Researcher: The target is 6-carboxy-5,6,7,8-tetrahydropterin synthase: MLTITRKLEFDAGHRIPDHHSQCRNLHGHRYVLHITLEGDPHKKDGDSSNGMILDFSEVKRLAETHLVSHWDHAFLVYENDMPVRQFLDSLPNHKTVVLDRVPTAENLAQIAFDTLKDVYEGFYGNKLVLKSIRIYETPNCWAEVTADSVDVR

The starting minibinder is: GLSEDELEARAAVAGWMGRMALREQLENVQFGVADLSDDDFERVLRLIARNFFDDDEDDPEFQQMKAMFERQRQ

Predicted complex (target, then binder):
């Protein structure tokens, strides 16, 4: 089995109460997203490529299309954060994404995992399986969701 | 005046929009600061300094953002 990881980046704003667990409570980040997939290597007869399971550009393109393009340059807001939502509704010309949970790195990683799991399953079936999502708020502060972490946490 | 929670909401949105406007060189962005009282505006600026600039009010980007907001308030 081979694992591959793709890196994407996006800029997003958010509001979260102060946290003591991982990093400073900042209202906007350049997020770094790591997507790790697992599959079997394949060879194609008559093809100069060898041992490649997947075109890395396609993994990235699917993540851009189905997740990152929606979050990039957006203010991410929890649906019950009414002060923020009411204020945003009073302003023209903004990009807002309403989420069903507080936009912590942990929650963003879970949303990304659930979304991309379905995307990659629909496109690759069982040939390539999403293993983990890691989202960095800063180089030293990240949250990670793995396929194995769902049953307890 | 606005409640503390409403001021925090405005600071988060305006700070984000101000940062994007400066870094992406965006024009005609409405920050929602024109209708604030002077006291509420000063409180929004302090919240932005805290939450986007680590309380460093001498940060050149913060000073640029402050000036941009002040022009919108004329």
């Amino acid at each position: 089995m081979l694992t591959i990881t793709r890196k994407l980046e996006f800029d997003a704003g958010h509001r979260i109460p102060d946290h003591h667990s991982q990093c400073r409570n900042l209202h906007g980040h350049r997020y770094v997203l790591h997507i790790t997939l697992e599959g079997d290597p394949h060879k194609k007869d008559g093809d100069s490529s060898n041992g490649m399971i997947l075109d890395f550009s396609e993994v990235k393109r699917l993540a851009e299309t189905h997740l990152v393009s929606h979050w990039d340059h957006a203010f991410l807001v929890y649906e019950n954060d009414m002060p923020v939502r009411q204020f945003l509704d009073s302003l023209p010309n903004h990009k807002t994404v309403v989420l069903d949970r507080v936009p912590t790195a942990e929650n963003l990683a879970q949303i990304a995992f659930d979304t991309l799991k379905d995307v990659y399953e629909g496109f690759y079936g069982n040939k390539l399986v999403l293993k983990s999502i890691r989202i960095y708020e800063t180089p030293n502060c990240w949250a990670e969701v793995t396929a194995d972490s769902v049953d307890v946490r | 005046g606005l409640s503390e929670d409403e001021l925090e909401a405005r600071a988060a949105v305006a700070g984000w929009m101000g940062r994007m406007a400066l870094r992406e060189q965006l024009e005609n962005v409405q920050f929602g600061v024109a209708d604030l009282s002077d006291d509420d505006f000063e409180r929004v600026l302090r919240l932005i300094a805290r939450n986007f600039f680590d309380d460093d009010e001498d940060d050149p980007e913060f000073q640029q953002m402050k000036a941009m907001f002040e022009r919108q308030r004329q």

Modeller: All structures and binding outcomes here are computed, with each verdict resting on a predicted interface score rather than a measurement.

Researcher: What happens when the binder takes p.Ala14Met in helix 1, with p.Gln25Gly and p.Gln30Asn in the following loop?

Modeller: The mutant is predicted to boost binding and becomes the parent sequence. Met14 reaches the target's Phe87, where alanine had no steady contact. Gly25 makes no lasting contact, Asn30 rests on the target's Pro92 as glutamine did, and the binder's Glu8 loses its salt bridge to target Arg15. Covering an aromatic ring with methionine may explain the gain, though no mutation is isolated.

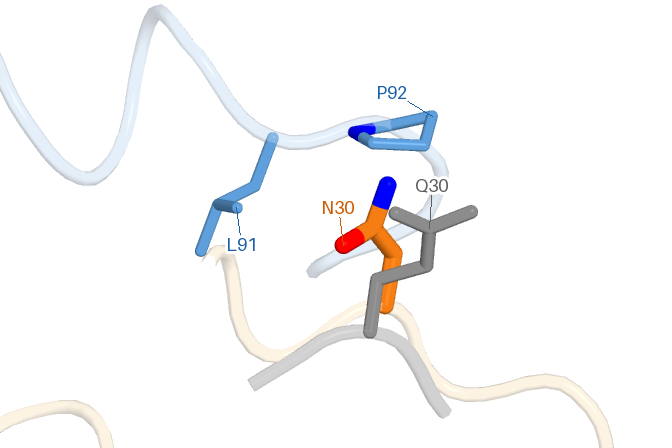
The p.Gln30Asn site, with the old side chain gray, the new one orange, and target Leu91 and Pro92 blue. Only one of the repeated predictions is pictured each time, with dashes for its possible hydrogen bonds; a bond that most other predictions lack is treated as absent in the text.

Researcher: And p.Ala9Ile and p.Ala12Glu in helix 1, with p.Phe52Gln in helix 2?

Modeller: That is far inferior by the score, so the parent stays. Ile9 adds target Phe87 to alanine's contacts with Pro83 and Val84, but positions 12 and 52 both lose target His27. The binder also loses the Asp5 salt bridge, the Met14 packing and the Asn51 hydrogen bond. Larger residues at the two alanine sites may keep the helix from seating closely.

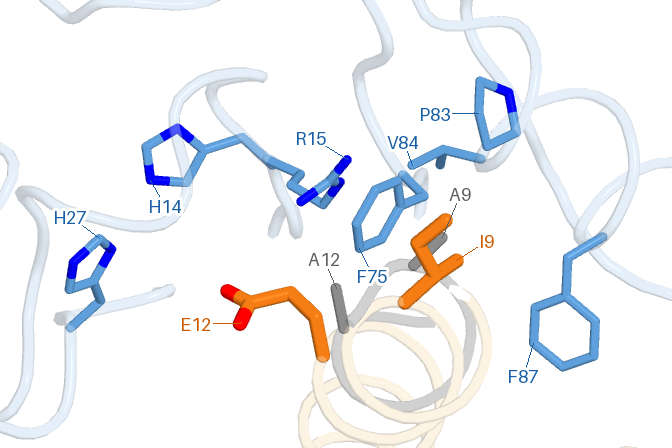
Mutations p.Ala9Ile and p.Ala12Glu near target Arg15, His27, Pro83, Val84 and Phe87.

Researcher: What about p.Ala12Asn, p.Asn51Gln in helix 2 and the loop mutation p.Asp55Gln?

Modeller: Predicted binding diminishes sharply, and these are dropped. Asn12 gains a hydrogen bond to the backbone of target His14, but the pose shifts and binder positions 12, 51 and 52 all leave target His27. Position 55 has no steady contact either way. One new hydrogen bond apparently cannot offset the displacement.

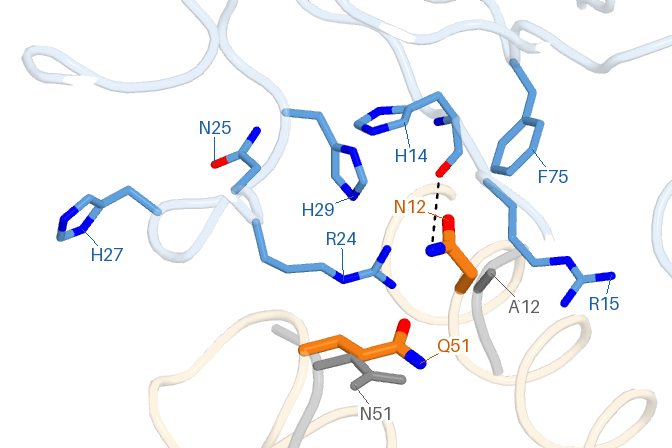
Mutations p.Ala12Asn and p.Asn51Gln near target His14, Arg15 and His27.

Researcher: How do p.Trp16Phe and p.Arg19Glu in helix 1 fare?

Modeller: This mutant is superior by the score and is the new parent sequence. Phe16 covers the same target patch as tryptophan: Asp11, Ala12, Gly13, His73, Ala74 and Phe75. Glu19 brushes target His29, where arginine had no steady partner. The binder's Arg23 gains a salt bridge to target Asp11, although it also nears the positive Arg30. That bridge may help, but the two mutations share the credit.

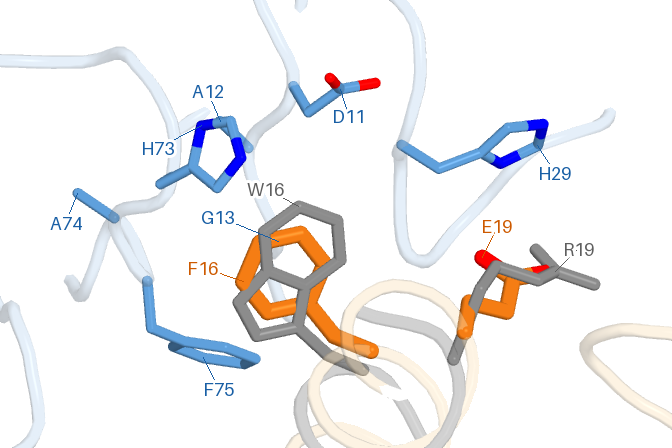
Mutations p.Trp16Phe and p.Arg19Glu with target Asp11, Gly13, His29, His73 and Phe75.

Researcher: Suppose we add p.Val13Gln in helix 1, p.Asn30Trp and p.Phe52Asp.

Modeller: The result is much inferior by the score and is discarded. No reliable pose emerges. In the parent, Val13 nestles against target Phe75, Phe87 and Leu88, where a polar amide would plausibly be costly to bury. The binder residues resting on target Pro92 and His27 change too, so the cause is uncertain.

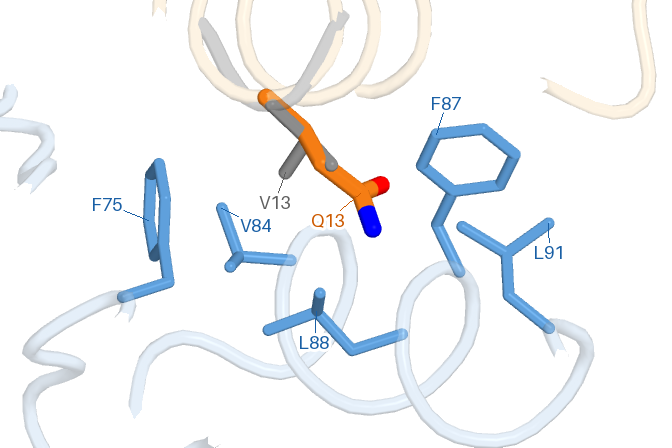
Mutation p.Val13Gln, overlaid on the parent pose, among target Phe75, Phe87 and Leu88.

Researcher: What of p.Glu8Asp and p.Ala9Leu in helix 1, with p.Phe31His in the loop?

Modeller: They are predicted to diminish binding greatly, so we keep the parent. Asp8 only grazes target Arg15, like glutamate, while His31 trades faint contacts with target Phe87 and Leu91 for Pro92. Leu9 leaves target Pro83, keeps Val84 and reaches Arg15 and Phe87. Meanwhile binder Ala12 loses target Phe75, and Met14 loses Phe87, suggesting that leucine props the helix away.

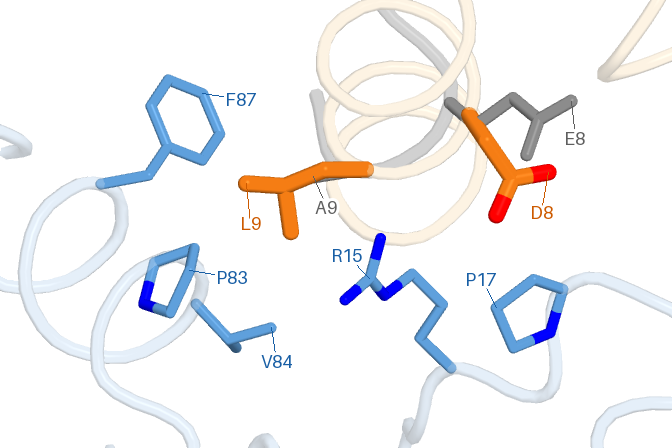
Mutations p.Ala9Leu and p.Glu8Asp near target Arg15, Pro83, Val84 and Phe87.

Researcher: And p.Met14Ile with p.Phe16Trp, which restores the tryptophan?

Modeller: Predicted binding is about unchanged, and the parent stands. Ile14 still meets target Phe87. Trp16 covers the same patch except target Ala74, while binder Ala12 slips off target Phe75. Both positions seem to tolerate a similar hydrophobic residue, which cautions against crediting the earlier gain to phenylalanine alone.

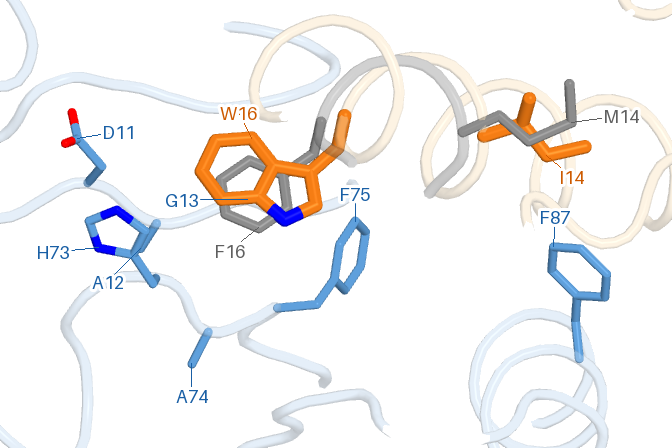
Mutations p.Phe16Trp and p.Met14Ile with target Gly13, His73, Ala74, Phe75 and Phe87.

Researcher: What does p.Phe52Asn do alongside the loop mutation p.Asp54Tyr?

Modeller: The pair is level with the parent by the score and is not adopted. Asn52 only skims target Leu26, His27 and His29, where phenylalanine lay against His27. Tyr54 finds target Leu26, whereas aspartate had no stable partner, so one ring's new packing may offset the other's loss.

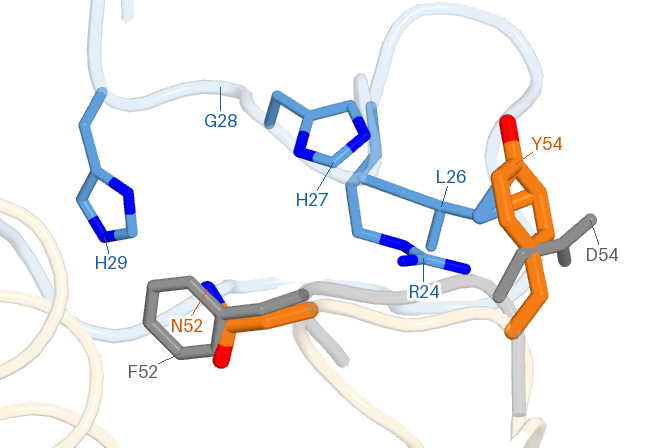
Mutations p.Phe52Asn and p.Asp54Tyr beside target Leu26, His27 and His29.

Researcher: How about p.Met14Phe and p.Arg23Tyr in helix 1, plus p.Phe52Gln?

Modeller: This one is predicted to diminish binding and is set aside. Phe14 keeps target Phe87, and Gln52 makes a backbone hydrogen bond with target His27 and leans on His29. Tyr23 gives up the salt bridge to target Asp11 and merely grazes Arg30. That loss may contribute, but three mutations blur the cause.

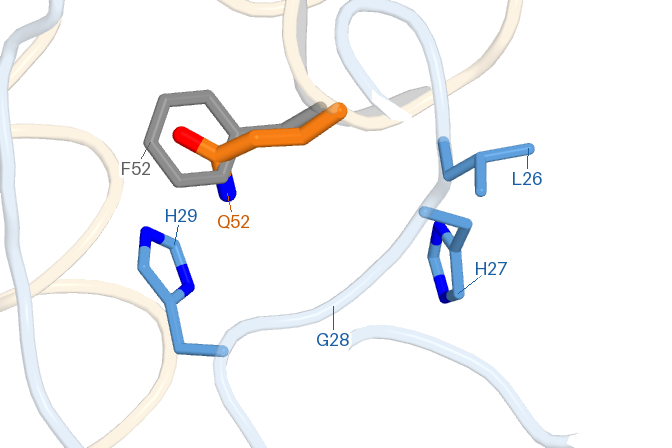
Mutation p.Phe52Gln beside target His27 and His29.

Researcher: What follows from p.Glu8Gln, p.Ala12Phe and p.Phe16Gln?

Modeller: A large fall in predicted binding, which leaves the parent in place. The binder has no dependable placement. Glu8 had little contact to lose, but a ring at position 12 probably crowds target Arg15 and Phe75. Glutamine at 16 also removes the flat surface that covered target Gly13 and its neighbours.

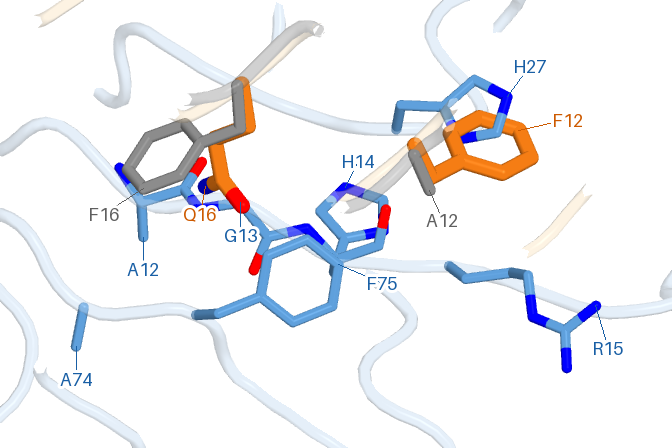
Mutations p.Phe16Gln and p.Ala12Phe, overlaid on the parent pose, near target Gly13, Arg15 and Phe75.

Researcher: And p.Arg10Leu with p.Arg23Trp, both in helix 1?

Modeller: By the score the mutant is far inferior, and it is not kept. Its pose is unresolved. In the parent, Arg10 lies against target Phe87 and Arg23 pairs with target Asp11. Arginine can offer an aromatic ring both a long aliphatic stem and a positive charge, a combination leucine may fail to replace.

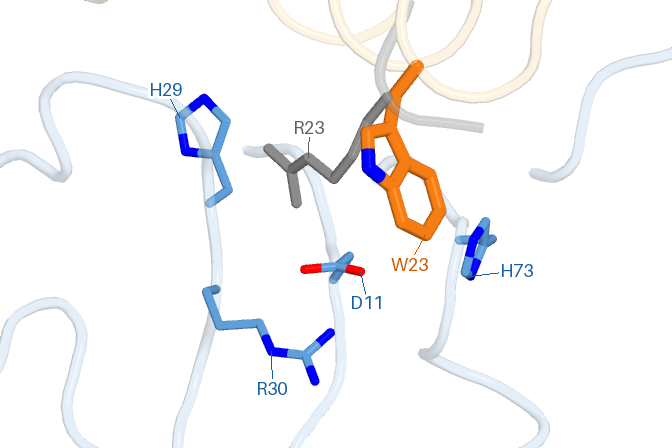
Mutation p.Arg23Trp near target Asp11 and Arg30.

Researcher: What if we combine p.Ala9Asp and p.Phe31Ile?

Modeller: Binding is predicted to diminish steeply, so neither carries forward. No convincing complex forms. Aspartate would put a charge where Ala9 meets the nonpolar Pro83 and Val84 of the target. That seems the likelier problem, since Phe31 only brushed target Phe87 and Leu91.

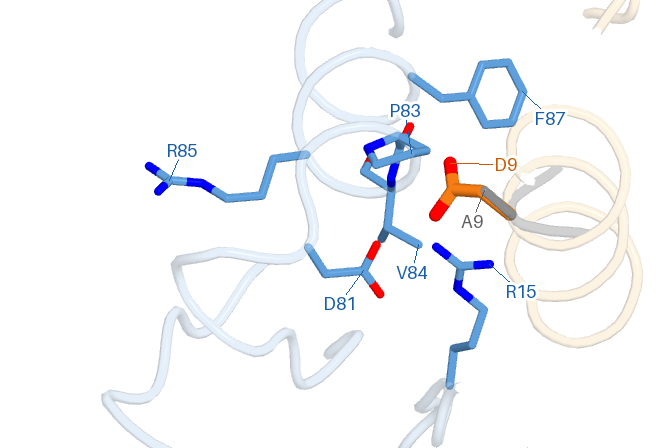
Mutation p.Ala9Asp, overlaid on the parent pose, facing target Pro83 and Val84.

Researcher: How do p.Glu6Lys, p.Glu8Asn and p.Ala12Ser in helix 1 compare?

Modeller: They are inferior by the score, and the parent remains. Lys6 grazes target Pro83 as glutamate did, and Asn8 gains a hydrogen bond to target Arg15. Ser12 retains alanine's packing and hydrogen-bonds to the backbone of target Ile16, while binder Asp54 pairs with target Arg24. These added contacts do not explain the decline, though stripping water from polar groups can cost more than their bonds return.

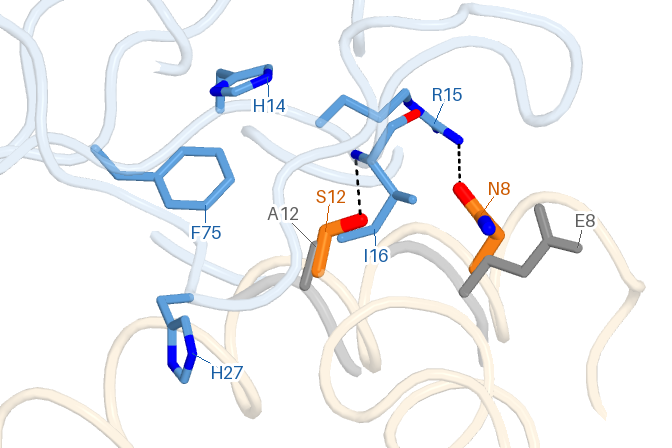
Mutations p.Ala12Ser and p.Glu8Asn with target Arg15, Ile16 and Phe75.

Researcher: And p.Met20Tyr in helix 1, with p.Asn51Thr and p.Asp54Glu?

Modeller: Predicted binding diminishes, so these are left behind. Tyr20 keeps target His73 but loses methionine's contact with Asp11, and binder Glu24 loses its hydrogen bond to His73. Thr51 moves from target His27 to Leu26, while position 54 still has no steady partner. A rigid ring may fit beside His73 less well than flexible methionine.

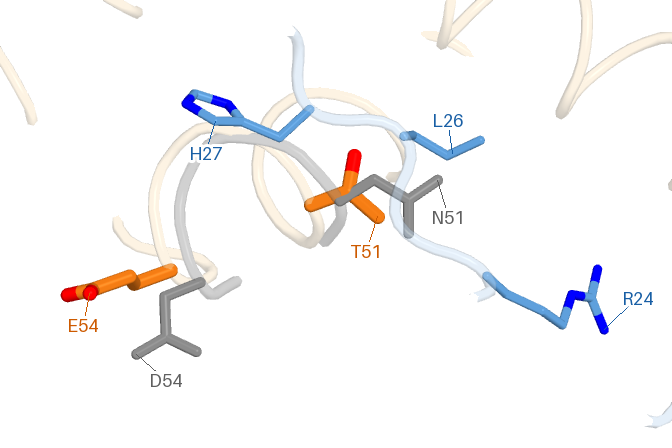
Mutations p.Asn51Thr and p.Asp54Glu near target Arg24, Leu26 and His27.

Researcher: What about p.Glu8Trp, p.Arg23Met and p.Asn51Ser?

Modeller: The score is essentially unchanged, as is our choice of parent. Trp8 exchanges a faint contact with target Arg15 for packing on target His20. Met23 only brushes target Asp11, and Ser51 leaves target His27 to graze Asn25. The Arg23 salt bridge therefore looks dispensable here, perhaps because tryptophan compensates or because the repulsion from target Arg30 goes too.

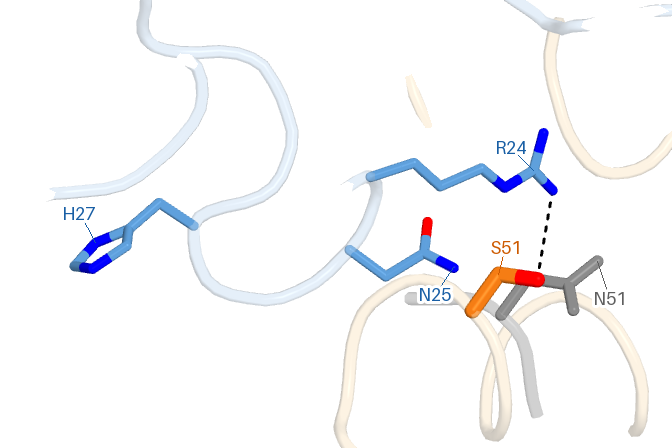
Mutation p.Asn51Ser near target Asn25 and His27.

Researcher: How does p.Ala9Leu fare with p.Arg10Gln?

Modeller: It is predicted to diminish binding severely, and the parent is retained. No trustworthy pose results. Leucine again adds bulk against target Pro83 and Val84, and glutamine replaces the arginine lying on target Phe87. The earlier Leu9 mutant still had a pose, so losing Arg10 may compound the crowding.

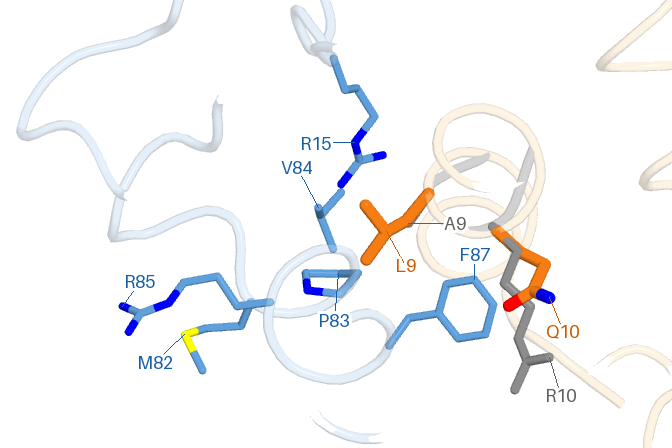
Mutations p.Ala9Leu and p.Arg10Gln, overlaid on the parent pose, near target Pro83, Val84 and Phe87.

Researcher: And p.Arg23Trp paired with p.Glu8Met?

Modeller: That mutant is inferior by the score and goes no further. Met8 skims target Arg15 like glutamate, but Trp23 loses the salt bridge and finds no steady partner. Binder Ala12 also loses target Arg15, and Phe16 loses target Asp11. Because a pose survives, the earlier, larger drop with Trp23 probably owed something to p.Arg10Leu.

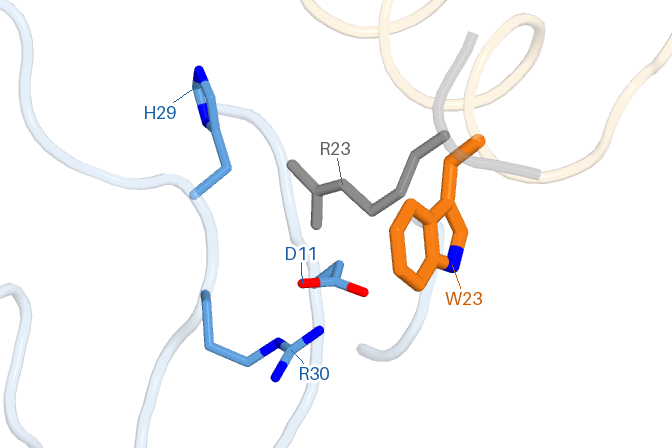
Mutation p.Arg23Trp with target Asp11, His29 and Arg30.

Researcher: What comes of p.Val13Trp, p.Glu19Gly and p.Phe31Leu?

Modeller: Predicted binding diminishes greatly, so we stay with the parent. The binder cannot be placed with confidence. Tryptophan is probably too large for valine's niche among target Phe75, Phe87 and Leu88. Glu19 and Phe31 touched the target only lightly, although glycine could also destabilize helix 1.

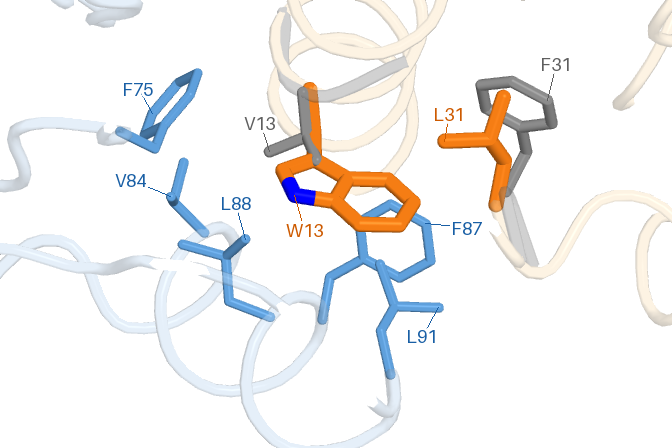
Mutations p.Val13Trp and p.Phe31Leu, overlaid on the parent pose, near target Phe75, Phe87, Leu88 and Leu91.

Researcher: And p.Asp5Gly in helix 1, with p.Phe16Arg?

Modeller: The pair is far inferior by the score and is rejected. Again there is no credible pose. Glycine cannot make Asp5's salt bridge to target Arg15, and arginine would bury a charge where Phe16 covers target Gly13 and Phe75. Either could account for the drop.

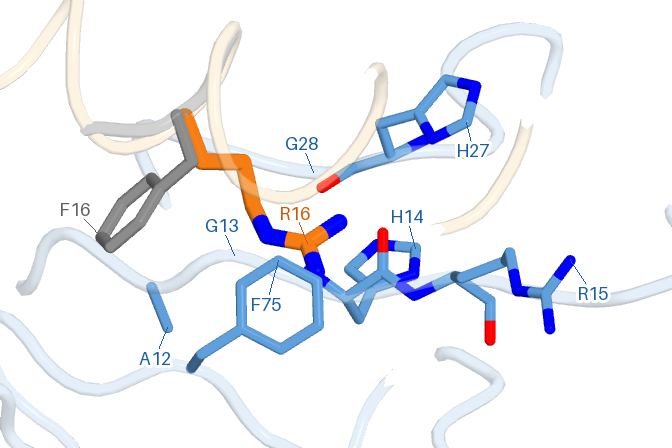
Mutation p.Phe16Arg, overlaid on the parent pose, near target Ala12, Gly13 and Phe75.

Researcher: Which design comes out best overall?

Modeller: The parent sequence carrying p.Ala14Met, p.Trp16Phe, p.Arg19Glu, p.Gln25Gly and p.Gln30Asn. It is far superior to the start by the score, with a confidently predicted interface.

Its sequence is: GLSEDELEARAAVMGFMGEMALREGLENVNFGVADLSDDDFERVLRLIARNFFDDDEDDPEFQQMKAMFERQRQ

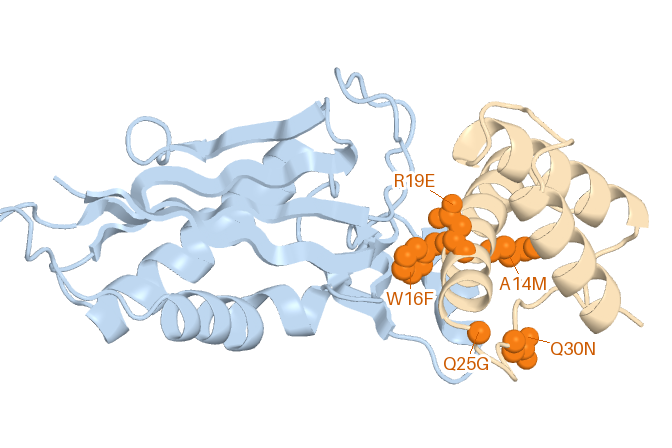
The whole final complex, with the target pale blue, the binder pale orange and the side chains that differ from the start as orange spheres.

Researcher: So what does this target want from a binder?

Modeller: The predictions favor a closely seated helix 1, though every lesson is inferred from combined mutations. Its core has small alanines at 9 and 12, a compact valine at 13 against target Phe75, Phe87 and Leu88, and phenylalanine or tryptophan at 16 over target Gly13. Around target Phe87 they favor Arg10 and a hydrophobic residue such as methionine or isoleucine at 14.

The best design also pairs Asp5 with target Arg15, rests Met17 on target Leu91, and sets Met20 and Glu24 against target His73. Its Arg23 salt bridge and the packing of Asn51 and Phe52 on target His27 appear replaceable when other contacts are gained. The predictions argue against bulk or polarity at binder positions 9, 12 and 13, polar or charged residues at 16, large rings at 23, and trading close packing for extra hydrogen bonds.